# Fitting a Minibinder to a Nocardia DUF3558 Protein

A tryptophan sits in a loop at this binding site on the DUF3558 domain-containing protein of Nocardia abscessus, beside strands bearing both nonpolar and charged side chains. The binder is a 70-residue miniprotein.

Target sequence: MLPLQFPFHPPRPPGAHESGGSPATTTTQAAAGTSAALFDPCTGIPENALTSAGLDPASKQVGVGGVKQPGWEICGWKGADFTLGVFSNTSSVAEFERKPGNVDFQDVTIAGRPGRQFRVDDAAKDQMCDVLFPARQGLLQLTLVNKTAGQNPCDRLSSVGEAIVPALPK

Starting binder: QLEIEDDDDDNFFVRAYPFLSDSDDFTLVTVFVEDPDGNTYMYRVAVPRDEDIYKKVRKVLKKIKKELKQ

Predicted complex (target, then binder):
């Protein structure tokens, strides 16, 4: 069984315009602007930011379920009674706003950075919160999931974000 | 490790994985979809613990595919 993550790889670049242009994002040419430009949260967030956020650095999981996804850089960590996911891709806030299950959008500011908060309208609504941060490389997303429905997940995400957001690229 | 694939003959390619969530109330399944044009999407499906994960994810996938085909 092989995961199908395609895409593609472009044809060989010509000579005059120096583009890397391979899936490995190799090049002088910026046309690819691909996942090679994506922030990798698994290596880019320092351990002291994680521990300040109440996360256990030893709990790190690369990708989803330990599986990397082409076109995404994803990392997750556990705290005592919550999980934080950090997603990096080339999507947009508008794309997330168009998805029917994403609700309760509002502007927030975390660690001085403007973001777009939302909930999902499903069984996770009272336990999960998301915040999107537009970035030069595309979009950065924080997802917080509480173990139980006791604490407001968006309040906790704001608090956790005070430690994590400063490590995110602009 | 739970892994759900959908190999329907509609040229959609789908993989689904549980996310690093240990909620007492649901399993959070992350669903990656590639449409026939090669565009990729990510969805999250919260499956209550008393529901069949496979059946729930497949039901949501039918809805996602319908929306993407419009």
């Amino acid at each position: 069984m092989l995961p199908l993550q395609f895409p593609f790889h472009p044809p060989r670049p010509p000579g005059a315009h120096e583009s890397g242009g391979s899936p490995a994002t190799t090049t002088t040419q910026a046309a690819a602007g691909t996942s090679a430009a994506l922030f990798d949260p698994c290596t880019g967030i320092p351990e002291n930011a994680l521990t300040s956020a109440g996360l256990d650095p030893a709990s790190k999981q690369v990708g989803v379920g330990g599986v990397k996804q082409p076109g995404w850089e994803i990392c997750g960590w556990k705290g005592a009674d919550f999980t934080l996911g950090v997603f990096s891709n080339t999507s947009s806030v508008a794309e997330f706003e168009r998805k029917p299950g994403n609700v309760d959008f509002q502007d927030v500011t975390i660690a001085g950075r403007p973001g777009r908060q939302f909930r999902v309208d499903d069984a996770a609504k009272d336990q999960m919160c998301d915040v999107l941060f537009p970035a030069r490389q595309g979009l950065l997303q924080l997802t917080l999931v509480n173990k139980t429905a006791g604490q407001n997940p968006c309040d906790r995400l704001s608090s956790v974000g005070e430690a994590i957001v400063p490590a995110l690229p602009k | 490790q739970l892994e759900i694939e959908d190999d329907d003959d509609d040229n959609f390619f789908v993989r689904a994985y549980p996310f690093l969530s240990d909620s007492d109330d649901f399993t959070l399944v992350t669903v990656f979809v590639e449409d026939p044009d090669g565009n990729t999407y990510m969805y999250r499906v919260a499956v209550p613990r008393d529901e069949d994960i496979y059946k729930k994810v497949r039901k949501v996938l039918k809805k996602i595919k319908k929306e993407l085909k419009q």

Every structure and outcome here is computed, and none has been checked by experiment. Each mutant carries substitutions in the binder and is compared with the baseline, the best design so far.

## 1. S23A/N39Y

Problem: Would S23A/N39Y leave binding unaffected?

Solution: No, predicted binding rises. Binder loop position 23 gives up its hydrogen bond to target Gln127. On the third strand, where Asn39 has no steady partner, Tyr39 rests against target Glu95 and hydrogen-bonds to it. The pose shifts, and binder Asp22 gains a salt bridge to target Lys78. Neither substitution can be credited alone, and both enter the baseline.

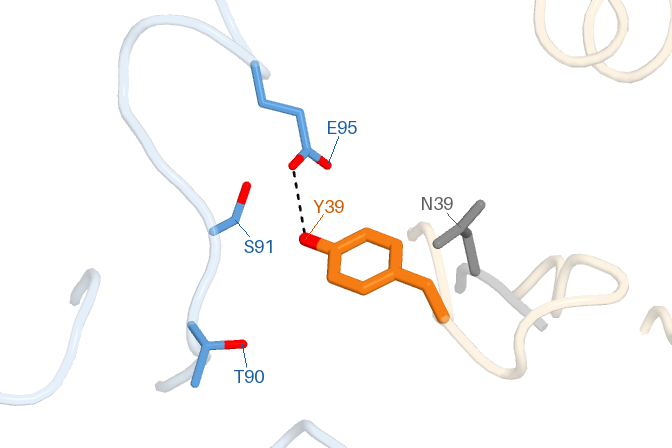
N39Y is shown with the old side chain gray, the new one orange, and target Thr90, Ser91 and Glu95 blue. Dashes in these pictures mark polar contacts in a single prediction; a bond that most other predictions lack is treated as absent in the text.

## 2. L20K/R58K

Problem: Is L20K/R58K expected to enhance or reduce affinity?

Solution: It is expected to reduce affinity sharply. Binder loop residue Leu20 lies against target Gln61, Gly76, Trp77, Lys78 and Thr83, whereas Lys20 only grazes Thr83. Binder helix position 58 has no steady contact either way, so repulsion between the new Lys20 and target Lys78 is the likelier cause.

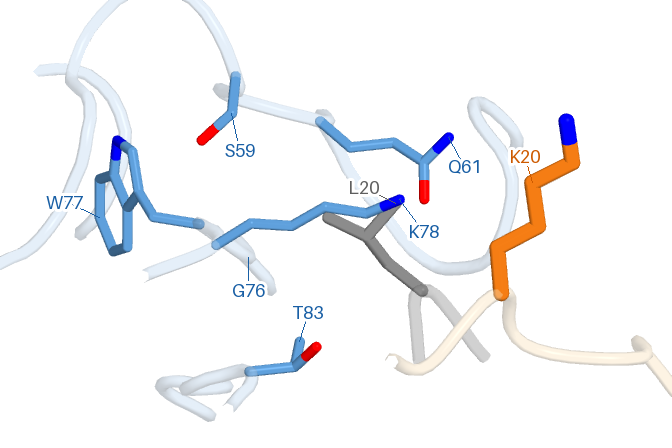
L20K appears beside target Gln61, Trp77, Lys78 and Thr83.

## 3. A23W/M42I

Problem: What affinity change is expected for A23W/M42I?

Solution: A large decrease is predicted, and the mutant cannot be placed reliably. In the baseline, binder Met42 nestles against target Trp72 and Phe87, while binder Ala23 skims the surface. A bulky tryptophan may crowd the loop, or branched isoleucine may fit less well than flexible methionine. The two possibilities cannot be separated.

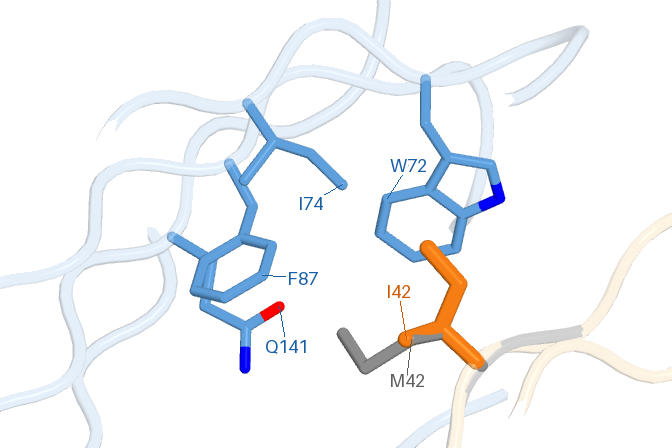
M42I is laid onto the earlier pose near target Trp72, Ile74 and Phe87.

## 4. L20D

Problem: Does L20D undermine what the baseline does well?

Solution: No, it builds on it, improving predicted binding. Binder Asp20 trades leucine's broad packing and its backbone hydrogen bond to target Thr83 for a salt bridge with target Lys78. Together with the lysine mutant, this suggests that complementary charge matters more here than nonpolar bulk. L20D joins the baseline.

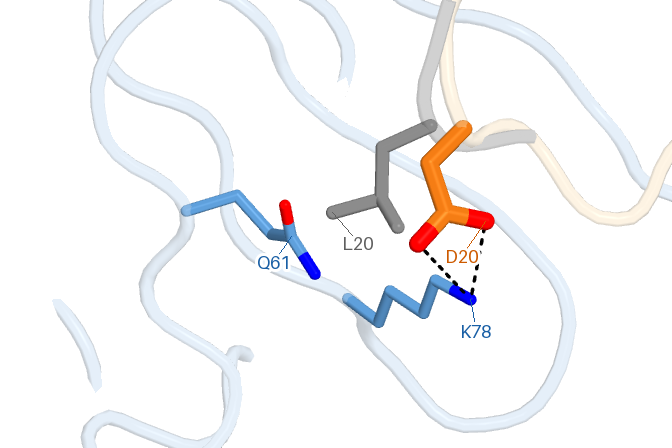
L20D is shown near target Gln61 and Lys78, with the old binder laid onto the new pose.

## 5. D24E/A46P

Problem: Is it true that D24E/A46P would leave binding unchanged?

Solution: No, binding is predicted to rise. Binder Glu24 keeps aspartate's salt bridge and backbone hydrogen bond with target Lys147. On the third strand, Pro46 loses alanine's backbone hydrogen bond to target Asp122 but adds target Val120 to its contacts with Ala123 and Ala124, a nonpolar patch that plausibly suits its ring. Binder Lys56 also gains a salt bridge to Asp122. Both substitutions carry forward, their separate shares unknown.

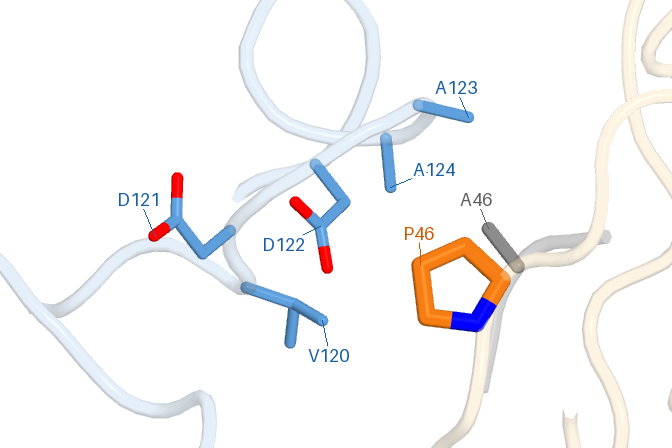
A46P sits beside the target segment from Val120 to Ala124.

## 6. T30L/Y41D

Problem: Should T30L/Y41D be affinity-enhancing or affinity-reducing?

Solution: It is expected to be strongly reducing. Binder Tyr41 leans on target Glu95, and Asp41 puts a like charge there, although it also pairs with target Lys99. On the second strand, Leu30 keeps threonine's contact with target Val64 and reaches Phe87. The pose shifts, and binder Asp20 loses its salt bridge. Repulsion, added bulk or both could be responsible.

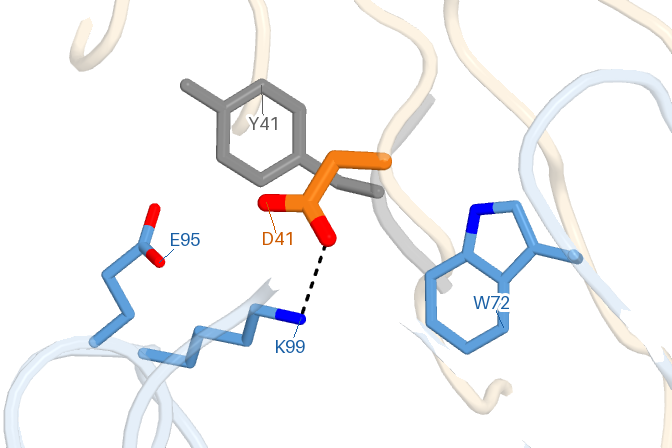
Y41D appears with target Trp72, Glu95 and Lys99.

## 7. R15K/S21T

Problem: What is the expected affinity change for R15K/S21T?

Solution: None to speak of is predicted. On the binder's first strand, Lys15 loses arginine's hydrogen bond to target Gln69. In the binder loop, Thr21 keeps serine's contact with target Val145 and adds Thr83, while binder Phe19 leaves those residues for target Phe87. Contacts seem merely redistributed, and the baseline stays.

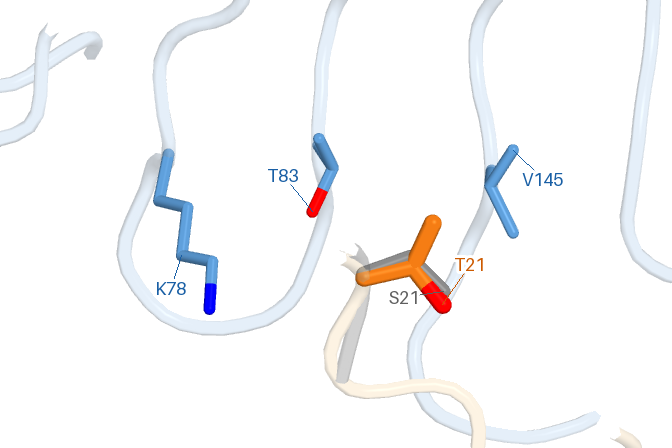
S21T is shown near target Lys78, Thr83 and Val145.

## 8. R15Q/E67Q

Problem: Does R15Q/E67Q weaken the baseline's hold on the target?

Solution: No, it is predicted to keep pace, despite a shifted pose. Binder Gln15 preserves the hydrogen bond to target Gln69. In the binder helix, Gln67 replaces a salt bridge to target Arg98 with a hydrogen bond to that residue's backbone. Neutral polar groups appear adequate, but neither substitution is kept.

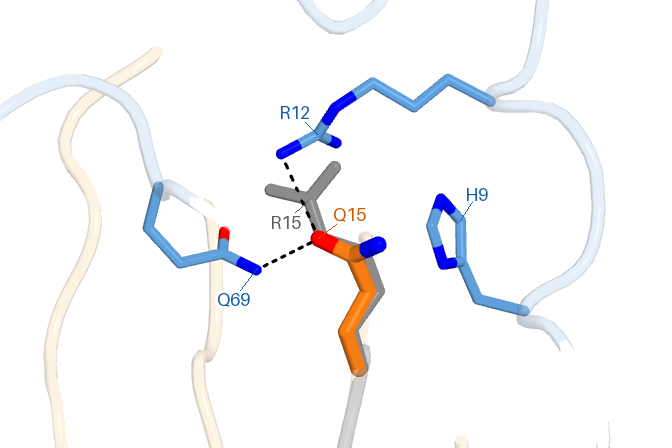
R15Q is shown near target His9, Arg12 and Gln69, with the old binder laid onto the new pose.

## 9. P18I/S21T

Problem: Would binding be unaffected by P18I/S21T?

Solution: Yes, predicted binding is essentially unaffected. Binder position 18 only brushes target Val64 and Gly65, whether proline or isoleucine, so it probably has little to gain from a larger side chain. Binder Thr21 again adds contact with target Thr83. The baseline stands.

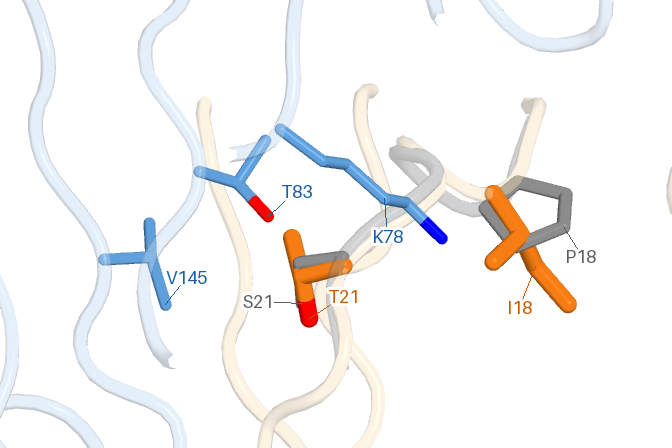
S21T and P18I appear with target Lys78, Thr83 and Val145.

## 10. E24G/F32L

Problem: Is E24G/F32L expected to raise or lower affinity?

Solution: It is expected to lower it greatly, and no dependable pose emerges. In the baseline, binder Phe32 on the second strand fits among target Val64, Gln69, Trp72 and Ile74, a space leucine may fill poorly. Glycine at binder position 24 removes the acid that pairs with target Lys147 and may loosen the loop. Either could explain the loss.

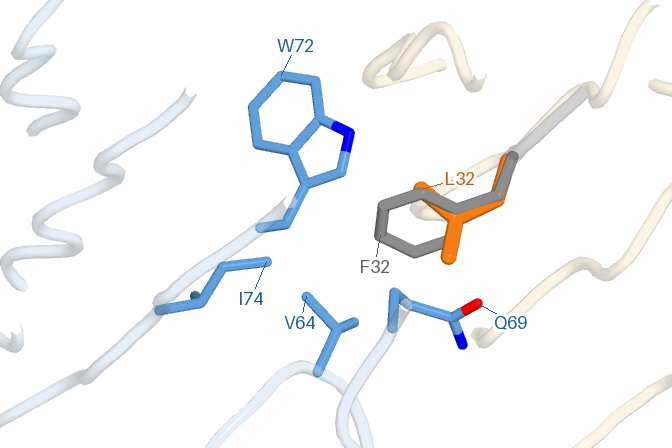
F32L is laid onto the earlier pose among target Val64, Gln69, Trp72 and Ile74.

## 11. S21T/T40V

Problem: How is affinity expected to change with S21T/T40V?

Solution: No appreciable change is predicted. Binder Val40 retains threonine's packing and backbone hydrogen bond with target Trp72 and adds target Pro70. A backbone bond needs no side-chain hydroxyl, which may explain the tolerance. Binder Thr21 touches target Thr83 and Val145 as before. Neither substitution is adopted.

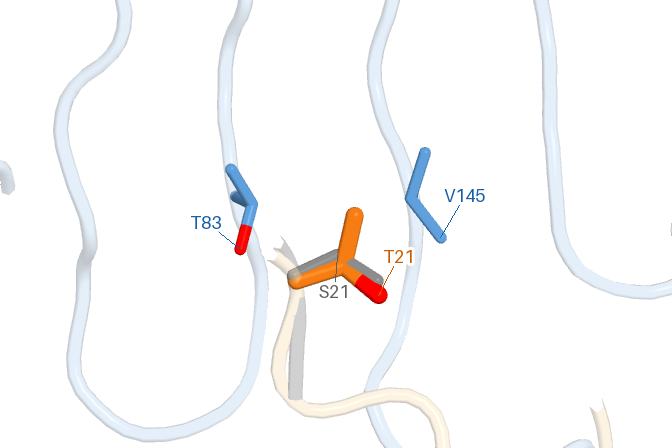
S21T lies beside target Thr83 and Val145.

## 12. Y41S

Problem: Does Y41S undercut the baseline?

Solution: No, its predicted binding keeps pace. Binder Ser41 hydrogen-bonds to target Glu95 in place of tyrosine's packing. The ring thus seems dispensable, which points to the negative charge or to Leu30 as the trouble in T30L/Y41D. The baseline retains Tyr41.

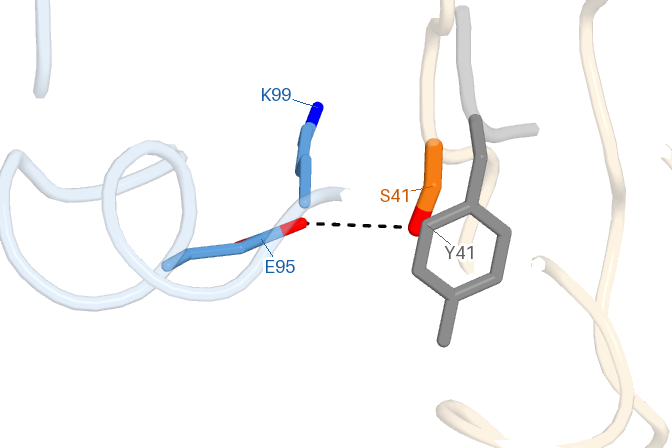
Y41S is shown with target Glu95 and Lys99.

## 13. P18I/Y41S

Problem: Is it true that P18I/Y41S would leave binding as it is?

Solution: Yes, modelled binding is about the same. Binder Ile18 remains at the fringe of target Val64 and Gly65, and binder Ser41 again bonds to target Glu95. Combining these tolerated substitutions brings no evident benefit, so the baseline holds.

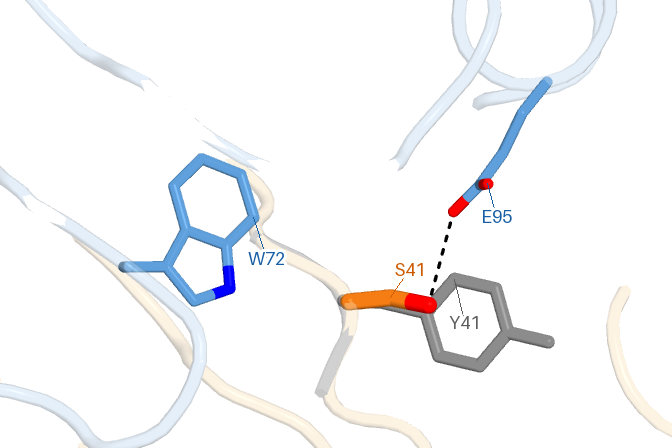
Y41S appears near target Trp72 and Glu95.

## 14. S21T/F32H

Problem: Is S21T/F32H likely to be affinity-enhancing or affinity-reducing?

Solution: It is expected to be severely reducing. Binder His32 hydrogen-bonds to target Gln69 but loses phenylalanine's contacts with Val64, Trp72 and Ile74. Binder Arg15 and Tyr17 also lose their bonds to Gln69. Binder Thr21 makes the same contacts as in the tolerated mutants, so suspicion falls on placing a smaller, polar ring against a largely hydrophobic patch.

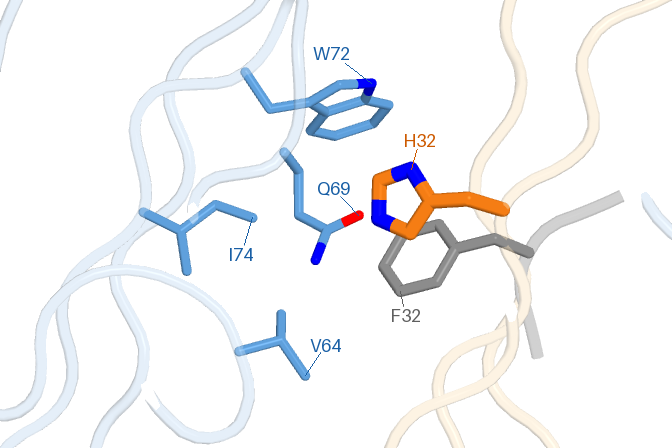
F32H sits among target Val64, Gln69, Trp72 and Ile74.

## 15. E24I/F26H

Problem: What change in affinity should E24I/F26H bring?

Solution: A steep decrease is predicted, with the binder's placement left uncertain. In the baseline, binder Phe26 on the second strand covers target Ala123, Ala124, Gln127 and Val145, a mostly nonpolar surface that may suit histidine poorly. Binder Ile24 cannot form a salt bridge with target Lys147. As with E24G/F32L, an acid and a phenylalanine go together, so the blame cannot be divided.

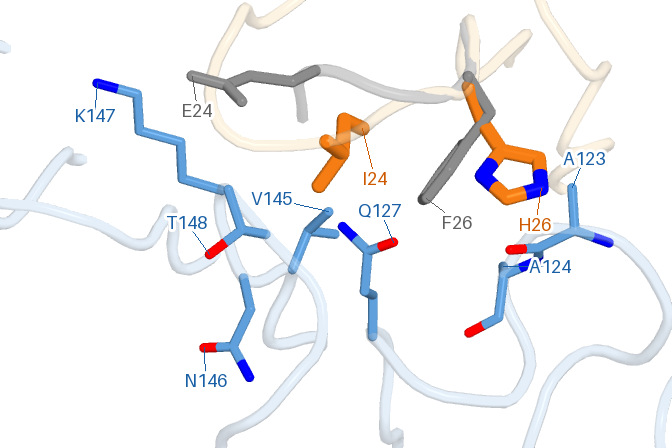
E24I and F26H are laid onto the earlier pose near target Ala124, Gln127, Val145 and Lys147.

## 16. Y41S/R44S

Problem: Does Y41S/R44S erode what the baseline achieves?

Solution: No, it is predicted to keep level, and the baseline stays. Binder Ser41 bonds to target Glu95 once more. On the third strand, Ser44 gives up arginine's salt bridge to target Asp130 and hydrogen bond to Thr143, and scarcely reaches Val120 and Met128. The contacts do not explain why this costs so little.

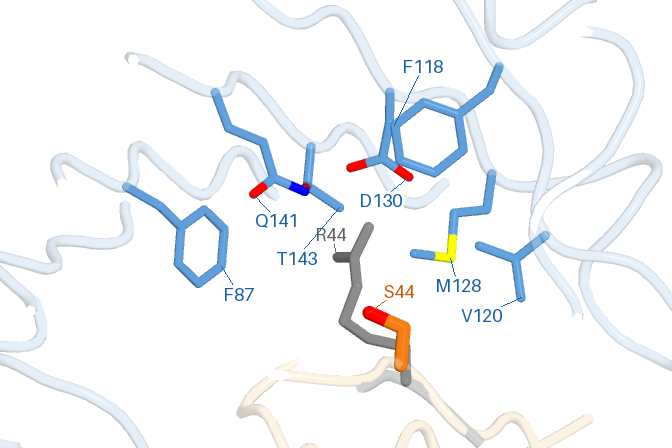
R44S is shown with target Val120, Met128, Asp130 and Thr143.

## The resulting design and its lessons

The best design is mutant 5, which carries L20D/S23A/D24E/N39Y/A46P and is predicted to bind far better than the starting binder.

Final binder: QLEIEDDDDDNFFVRAYPFDSDAEDFTLVTVFVEDPDGYTYMYRVPVPRDEDIYKKVRKVLKKIKKELKQ

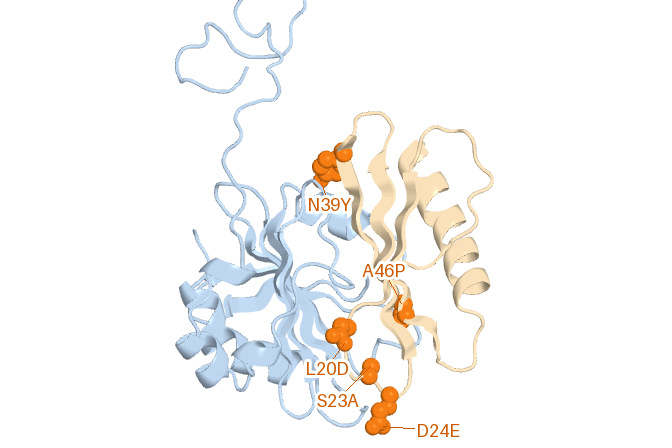
The whole complex shows the target in pale blue and the binder in pale orange, with side chains that differ from the start as orange spheres.

The predictions favor a hydrophobic center on the binder's strands. The best-supported choice is Phe32 against target Val64, Trp72 and Ile74. Binder Phe26 near target Val145 and binder Met42 against target Trp72 and Phe87 also look worth keeping, though each is replaced only alongside another substitution.

Around that center, the predictions favor an acidic binder loop facing the target's lysines, most clearly Asp20 at Lys78, with Asp22 nearby and an acid at position 24 for Lys147. Binder Tyr39 at target Glu95 and binder Pro46 at target Val120 each belong to an improving pair. Binder positions 15, 18, 21, 40, 41, 44 and 67 tolerate at least some change.

The predictions disfavor mutants with lysine at binder position 20, smaller or more polar replacements for the central phenylalanines, and the pairs A23W/M42I and T30L/Y41D. Overall, they favor nonpolar side chains that fit the middle of the site closely, with complementary charges at its lysine-bearing edge.